The binder covers a mostly helical surface on a Roadblock/LAMTOR2 domain-containing protein from Gammaproteobacteria. Along it, alanines, serines and leucines lie between charged side chains, with a short loop alongside.

The target sequence is: MTESFNQVFSDIESKLKHVKVLNLTTADGFPLFTQCIDGFDIETDKLSAVTSSLTALSKAAAKQLLTSQFESTCIETDKGLLYMIQTNYQDKQCILSMLSGDKPNLAQIRYFMNKLAKYIETATLSADK

The starting design, a 77-residue minibinder, is: QSALARRYGTSVSLFLYILRVATRLFAAVARGDARRAQRLSRQLFRGIDVSAARGEETAPELGRAFKRFRDVNVPPD

The two are predicted to dock like this:
Amino acid sequence: MTESFNQVFSDIESKLKHVKVLNLTTADGFPLFTQCIDGFDIETDKLSAVTSSLTALSKAAAKQLLTSQFESTCIETDKGLLYMIQTNYQDKQCILSMLSGDKPNLAQIRYFMNKLAKYIETATLSADK
Amino acid sequence: QSALARRYGTSVSLFLYILRVATRLFAAVARGDARRAQRLSRQLFRGIDVSAARGEETAPELGRAFKRFRDVNVPPD
């Protein structure tokens, strides 16, 4: 079953307040799907490049310091939160990332992003509106 | 066999160098300091290349992701 990424975004937006951006990118930094709230301006190529480089560093840190596999990372700020989780899409390593506004609920974000990451591993997505 | 490989002889020490240079690269890009970003990018790739030559598992992905970062955020030459 093919689902639009806009519908994926709408579903997670209905469950989490203040979601601004949802992005799926390859591990080497090429965007696959991006959806934003109306009026939010983001440079998709920069988002994908930043999230992939941060994730690659986090993977290296996990290996060097914990001898472990990377799962996710989070950057919390006074104006919002960036959450990045590893997933696969069509057997390719990808990063699912979400930008949330102020007052994020990290526990809820982790919960729904984990569920979405698992869904994406077997999904077929489209860029249709 | 670079001076970098001799100075940073362990995986952890090399990773900490890579982390430090990458952090400075992010800051230079955020400031729009193109010449500093170019220099830091070269330093970063020297570290990644040493990691790759040592067969470190994370080096290929680091190289690919930071190549993309450079292509998007750092002016050429």

The binder meets this surface mainly with helices 2 and 4. Every structure and binding outcome here is computed, and none has been measured. Each trial makes one or more replacements in the working design, the best one so far.

Trial 1 is A65S, in binder helix 4, where Ala65 rests against target Ser52. The serine form is predicted to perform far worse than the working design. No reliable bound arrangement emerges. Serine is more polar and less favorable in a helix than alanine, and either property could explain the loss.

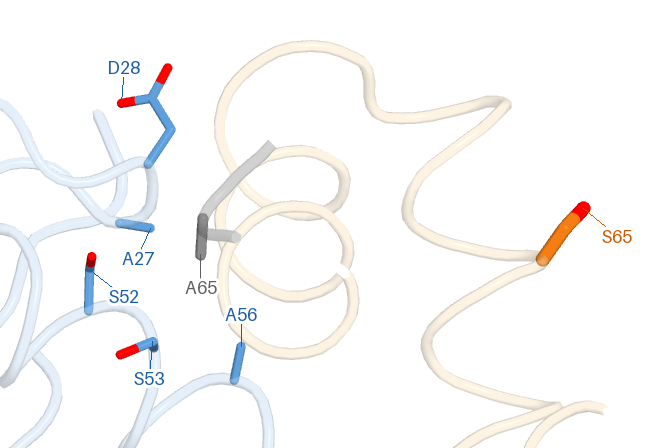
A65S laid onto the earlier pose near Ser52, Ser53 and Ala56, with the old side chain gray, the new one orange and target residues blue. The close-ups each come from a single predicted structure, whose polar contacts are dashed; the text counts only contacts that most of the models share.

Trial 2, F26L, changes a helix 2 ring that lies against target Ser53, Leu54 and Leu57. It is likely a major setback, and the binder can no longer be placed with confidence. Leucine is still hydrophobic, so the position seems to need the reach or flat face of a ring.

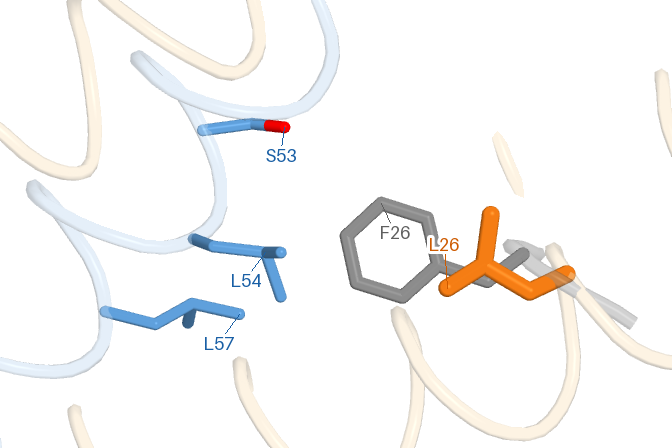
F26L laid onto the earlier pose, beside target Ser53, Leu54 and Leu57.

Trial 3 is E61Y. Glu61, in helix 4, lies along target Lys59 and forms a salt bridge with it. Swapped into the working design, the change impairs predicted binding and leaves the docking uncertain. Tyrosine has no negative charge to offer the lysine, which is the probable cost.

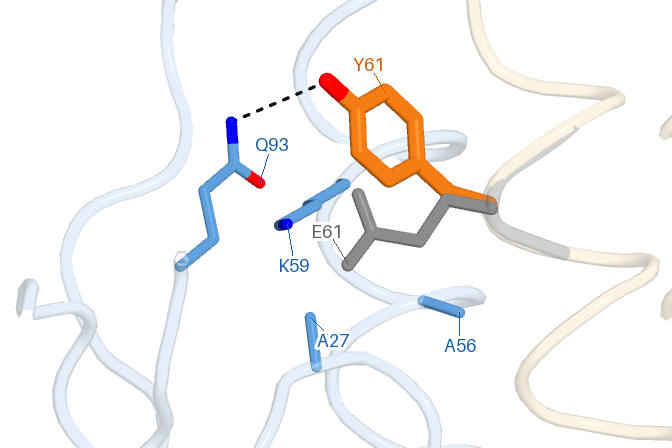
E61Y with target Ala27, Ala56, Lys59 and Gln93.

Trial 4 is N73F, at the end of helix 4, where Asn73 only grazes target Lys46 and Ala49. The prediction: a much better binder. Phe73 packs against Lys46, Ala49 and Val50, although binder Phe69 loses contact with Ala49 and binder Val72 with Asp45. The ring probably covers nonpolar surface, including the hydrocarbon stem of the lysine, that asparagine leaves exposed. N73F joins the working design.

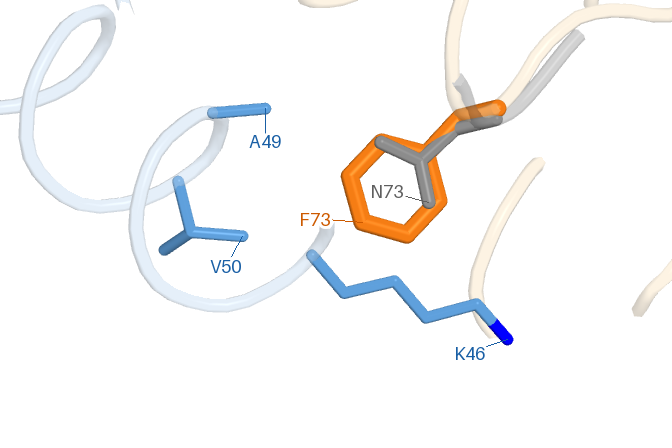
N73F with target Lys46, Ala49 and Val50.

Trial 5 combines R20Q/T23A/G47L. Arg20 and Thr23 are in helix 2 and Gly47 is in helix 3, and none has a lasting contact with the target. This form is predicted to perform worse than the working design. The new residues stay clear of the target too, so contacts do not explain the result, and no single replacement can be blamed.

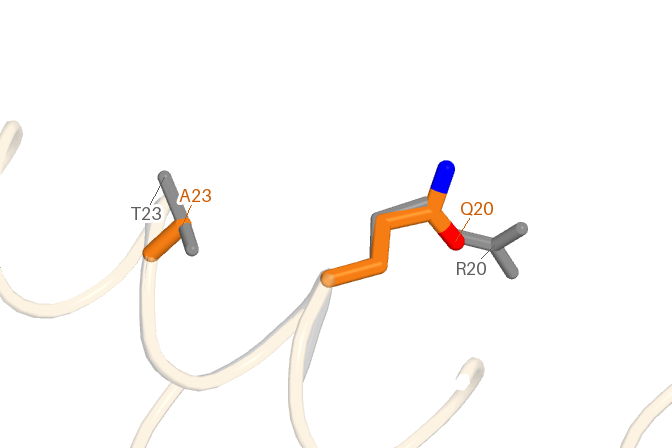
R20Q and T23A, with no target residue close enough to draw.

Trial 6, E61N, returns to the glutamate paired with target Lys59. It is likely a severe setback, with no dependable model of the complex. A large aromatic residue and a small polar one have now both fared poorly here, which points to their shared lack of negative charge.

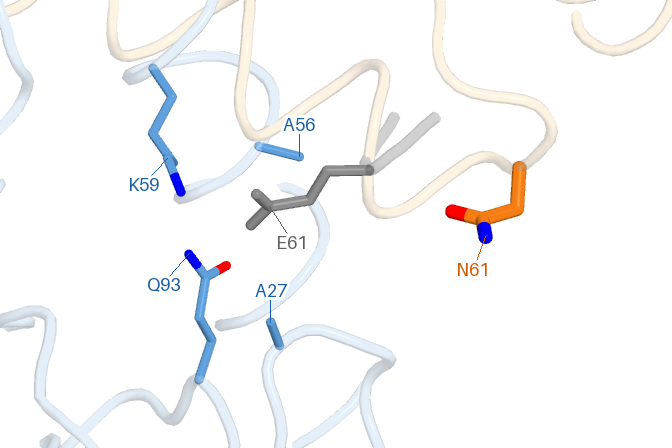
E61N laid onto the earlier pose, near target Ala56 and Lys59.

Trial 7 is F66I, in helix 4, where Phe66 presses on target Ser53 and Leu57. The change sharply impairs modelled binding. Ile66 just brushes Ser53 and no longer reaches Leu57. A shorter, branched side chain apparently cannot fill the space that the ring occupies.

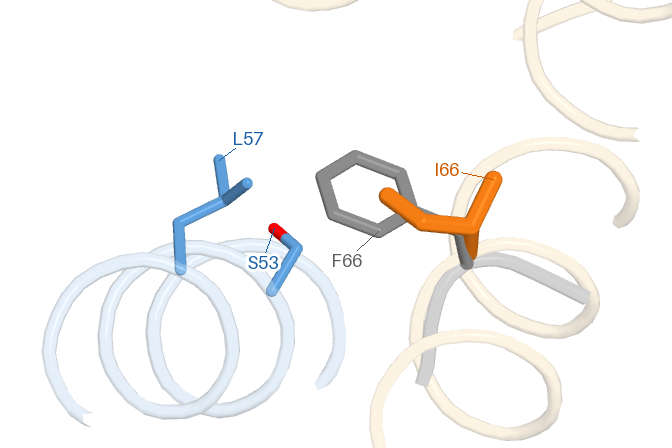
F66I with target Ser53 and Leu57.

Trial 8 is S11W. Ser11, in helix 2, makes only glancing contact with target Gln64. The expected result: a much worse binder. Its position on the target becomes uncertain. Tryptophan may crowd this edge of the interface or disturb the helix, but the faint original contact offers little explanation.

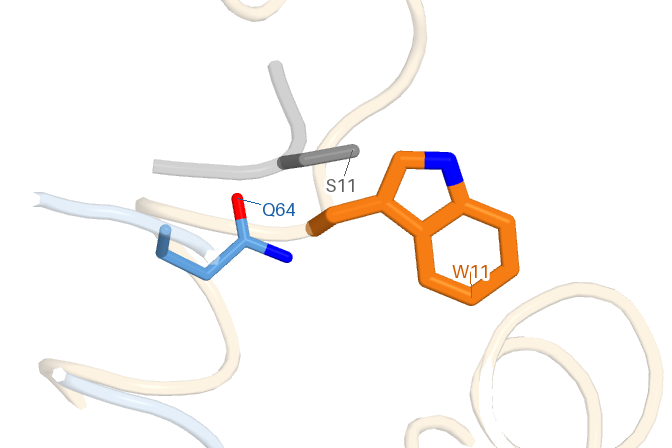
S11W laid onto the earlier pose, beside target Gln64.

Trial 9 combines V12D/F26L/R68N. In helix 2, Val12 skims target Gln64 and Leu65, and Phe26 covers Ser53, Leu54 and Leu57. In helix 4, Arg68 lies against the target loop at Asp28, Gly29 and Phe30, hydrogen bonds to the Gly29 backbone and forms a salt bridge with Asp45. This form is predicted to perform far worse than the working design, and it yields no trustworthy complex. Asparagine lacks arginine's reach and charge, and aspartate is a poor neighbor for leucine. However, F26L is damaging by itself, so the other replacements cannot be judged separately.

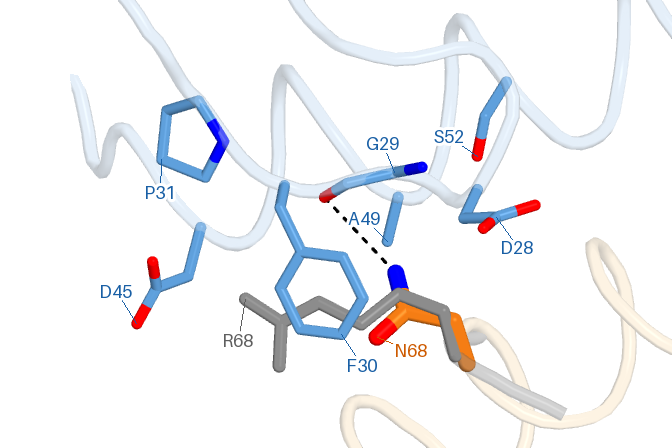
R68N with the target loop from Asp28 to Pro31, and Asp45, Ala49 and Ser52.

Trial 10 is S11V/E61A/R68K. It alters the serine near target Gln64, the glutamate paired with Lys59, and the arginine spanning the loop and Asp45. The combination is likely a large setback, and again no convincing binding mode appears. Alanine cannot form the Lys59 salt bridge, while lysine keeps arginine's charge but has fewer hydrogen bond donors. Either could matter, as could the valine.

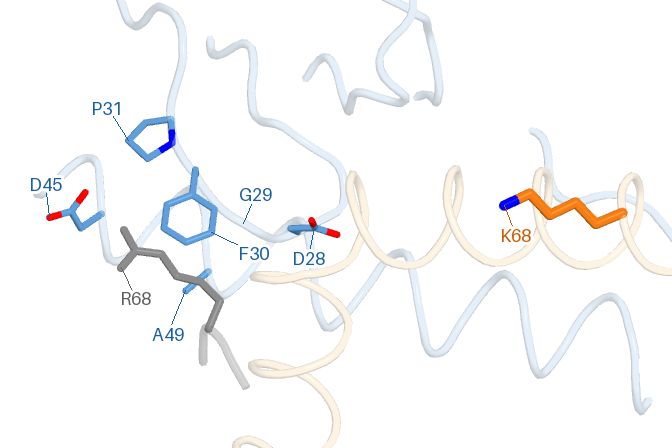
R68K laid onto the earlier pose, near target Asp28, Gly29, Phe30 and Asp45.

Trial 11, S11G, removes the side chain that lightly touches target Gln64. In the working design, this greatly impairs predicted binding. Gly11 still grazes Gln64, and binder Val12 even gains a backbone hydrogen bond to it, so the contacts do not account for the loss. Since both enlarging and removing the side chain fare badly, serine may help shape this part of helix 2.

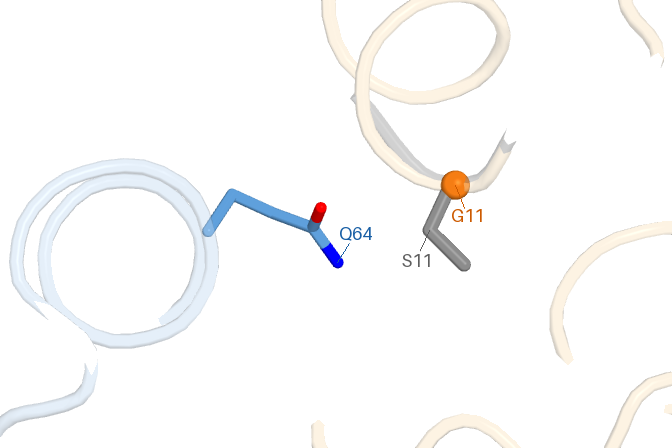
S11G with target Gln64.

Trial 12 is A34P, in helix 3, where Ala34 has no regular contact with the target. The prediction: essentially no change in binding. Pro34 also stays off the target. Proline often disrupts helices, but this site seems to accommodate it. The working design keeps alanine.

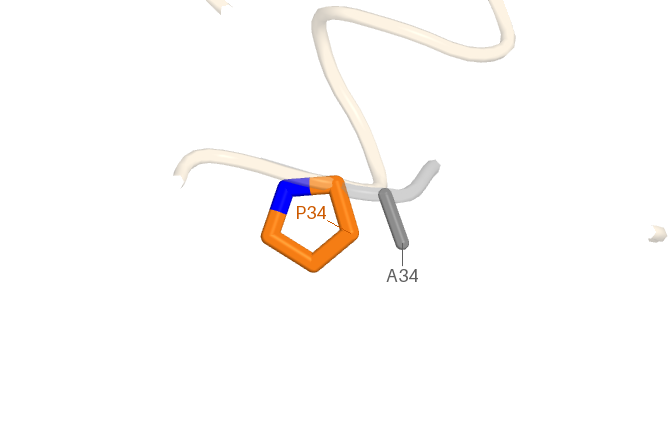
A34P, with no target residue near enough to show.

Trial 13, F26Y, adds a hydroxyl to the ring that sits on target Ser53, Leu54 and Leu57. The tyrosine form is predicted to perform better than the working design. Tyr26 packs against both leucines and hydrogen bonds to Ser53 and to the backbone of Leu54. It appears to keep the aromatic shape that leucine lacks while finding polar partners as well. F26Y is carried forward.

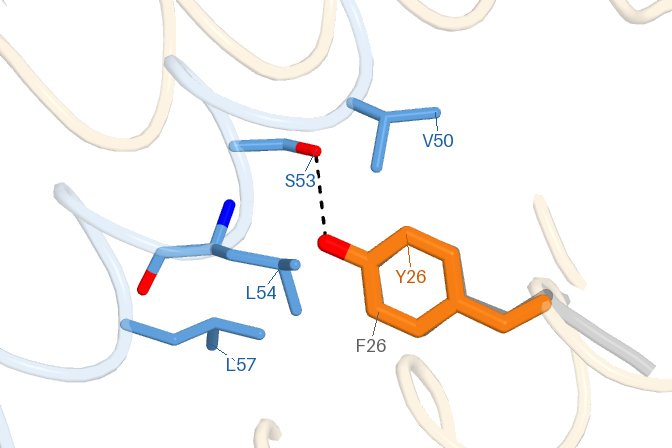
F26Y with target Val50, Ser53, Leu54 and Leu57.

Trial 14 combines F15M/R46E/F66Y. Phe15, in helix 2, touches target Ala60, Ala61, Gln64 and Leu65; Arg46, in helix 3, has no persistent target partner; and Phe66 lies on Ser53 and Leu57. The set is likely an improvement. Met15 and Tyr66 keep their predecessors' contacts, and Glu46 stays away from the target. Binder Val12 and Leu16 now pack against Leu65, and binder Leu19 against Leu57, which Tyr26 ceases to touch. Flexible methionine may let helix 2 settle more closely, but the gain cannot be assigned to any one replacement. All three enter the working design.

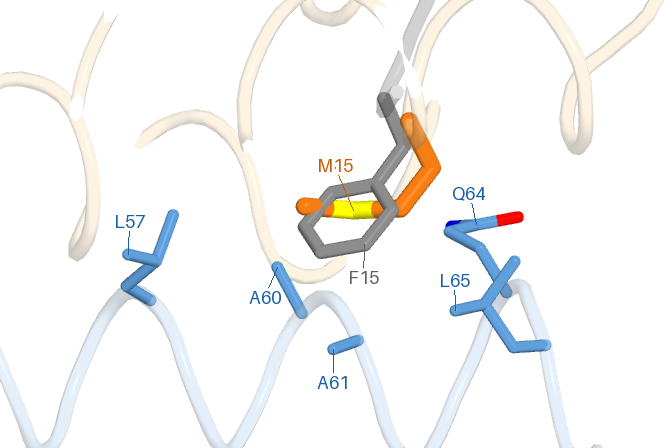
F15M with target Leu57, Ala60, Ala61, Gln64 and Leu65.

Trial 15 is A22R, in helix 2, where Ala22 sits against target Leu57. The change severely impairs modelled binding, and no well-defined complex remains. A long, charged side chain probably finds neither room nor a polar partner at this hydrophobic contact.

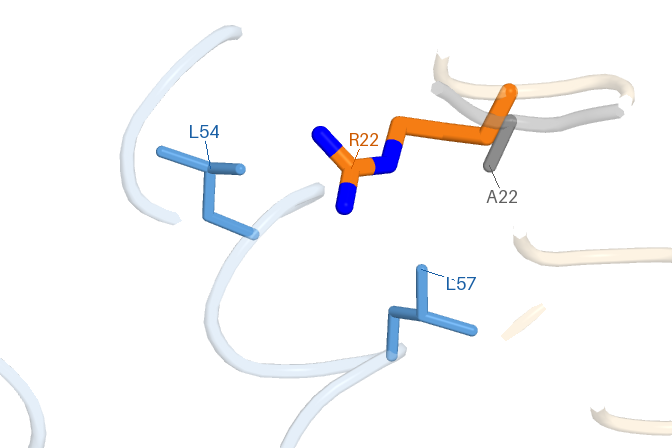
A22R with target Leu54 and Leu57.

Trial 16, F73R, replaces the ring resting on target Lys46, Ala49 and Val50. The expected result: a far worse binder, with no secure placement on the target. Arginine brings positive charge near Lys46 and, like the original asparagine, probably suits the nonpolar patch less well than phenylalanine does.

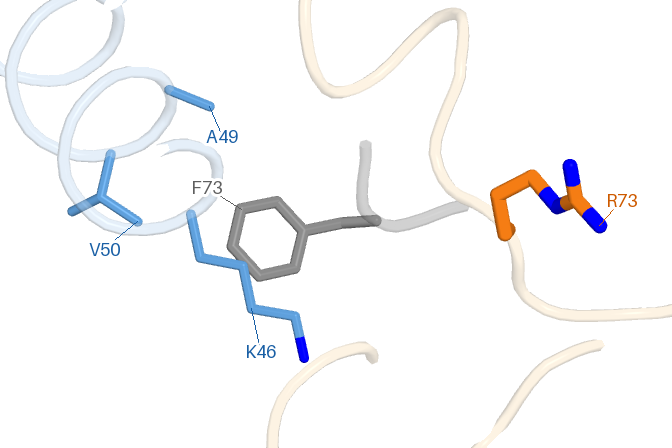
F73R laid onto the earlier pose, beside target Lys46, Ala49 and Val50.

Trial 17 is L62I, in helix 4, where Leu62 packs against target Ala56 and Leu57. The isoleucine form is predicted to perform far worse than the working design. Ile62 keeps Ala56 but trades Leu57 for Ala60. Elsewhere, binder Val12 loses target Leu65, Ala22 loses Leu57 and Thr58 loses Lys63. The two isomers differ in where they branch, and branching nearer the backbone seems to unsettle the fit of both helices.

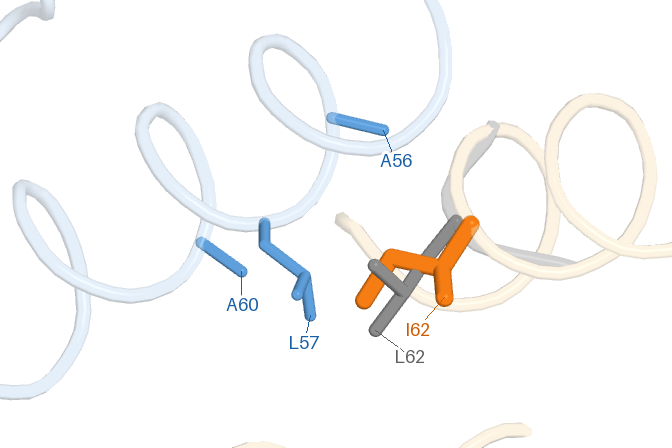
L62I with target Ala56, Leu57 and Ala60.

The best design overall comes from trial 14 and carries F15M/F26Y/R46E/F66Y/N73F. It is predicted to bind far better than the starting design, with a confidently modelled interface.

Its sequence is: QSALARRYGTSVSLMLYILRVATRLYAAVARGDARRAQRLSRQLFEGIDVSAARGEETAPELGRAYKRFRDVFVPPD

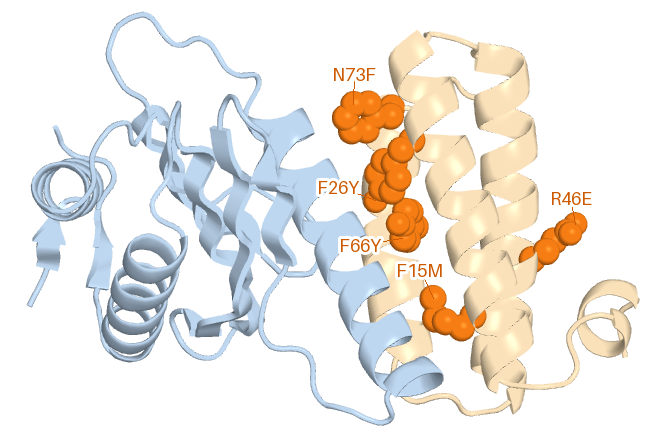
The whole final complex, with the target pale blue, the binder pale orange and side chains that differ from the start as orange spheres.

For this target, the predictions favor close, well-shaped packing around Leu57. On the binder, that means a small residue at 22, leucine at 62, and aromatic rings at 26 and 66. Tyrosine is preferred at 26, where it can hydrogen bond to target Ser53 and the Leu54 backbone. At one end of the site, binder Phe73 covers target Lys46, Ala49 and Val50. At the other, binder Val12, Met15 and Leu16 gather around target Leu65, although Met15, like Tyr66, is supported only as part of a combination.

Around this core, the predictions favor keeping binder Glu61 opposite target Lys59, along with Ala65 and Ser11. Binder Arg68 links the target loop to Asp45 and looks worth retaining, though it is never replaced alone. The models disfavor trading the rings at 26 and 66 for smaller aliphatic side chains, putting arginine at 22 or 73, removing the charge at 61, and treating isoleucine as interchangeable with leucine at 62. Even positions with little or no target contact can carry a predicted cost when changed.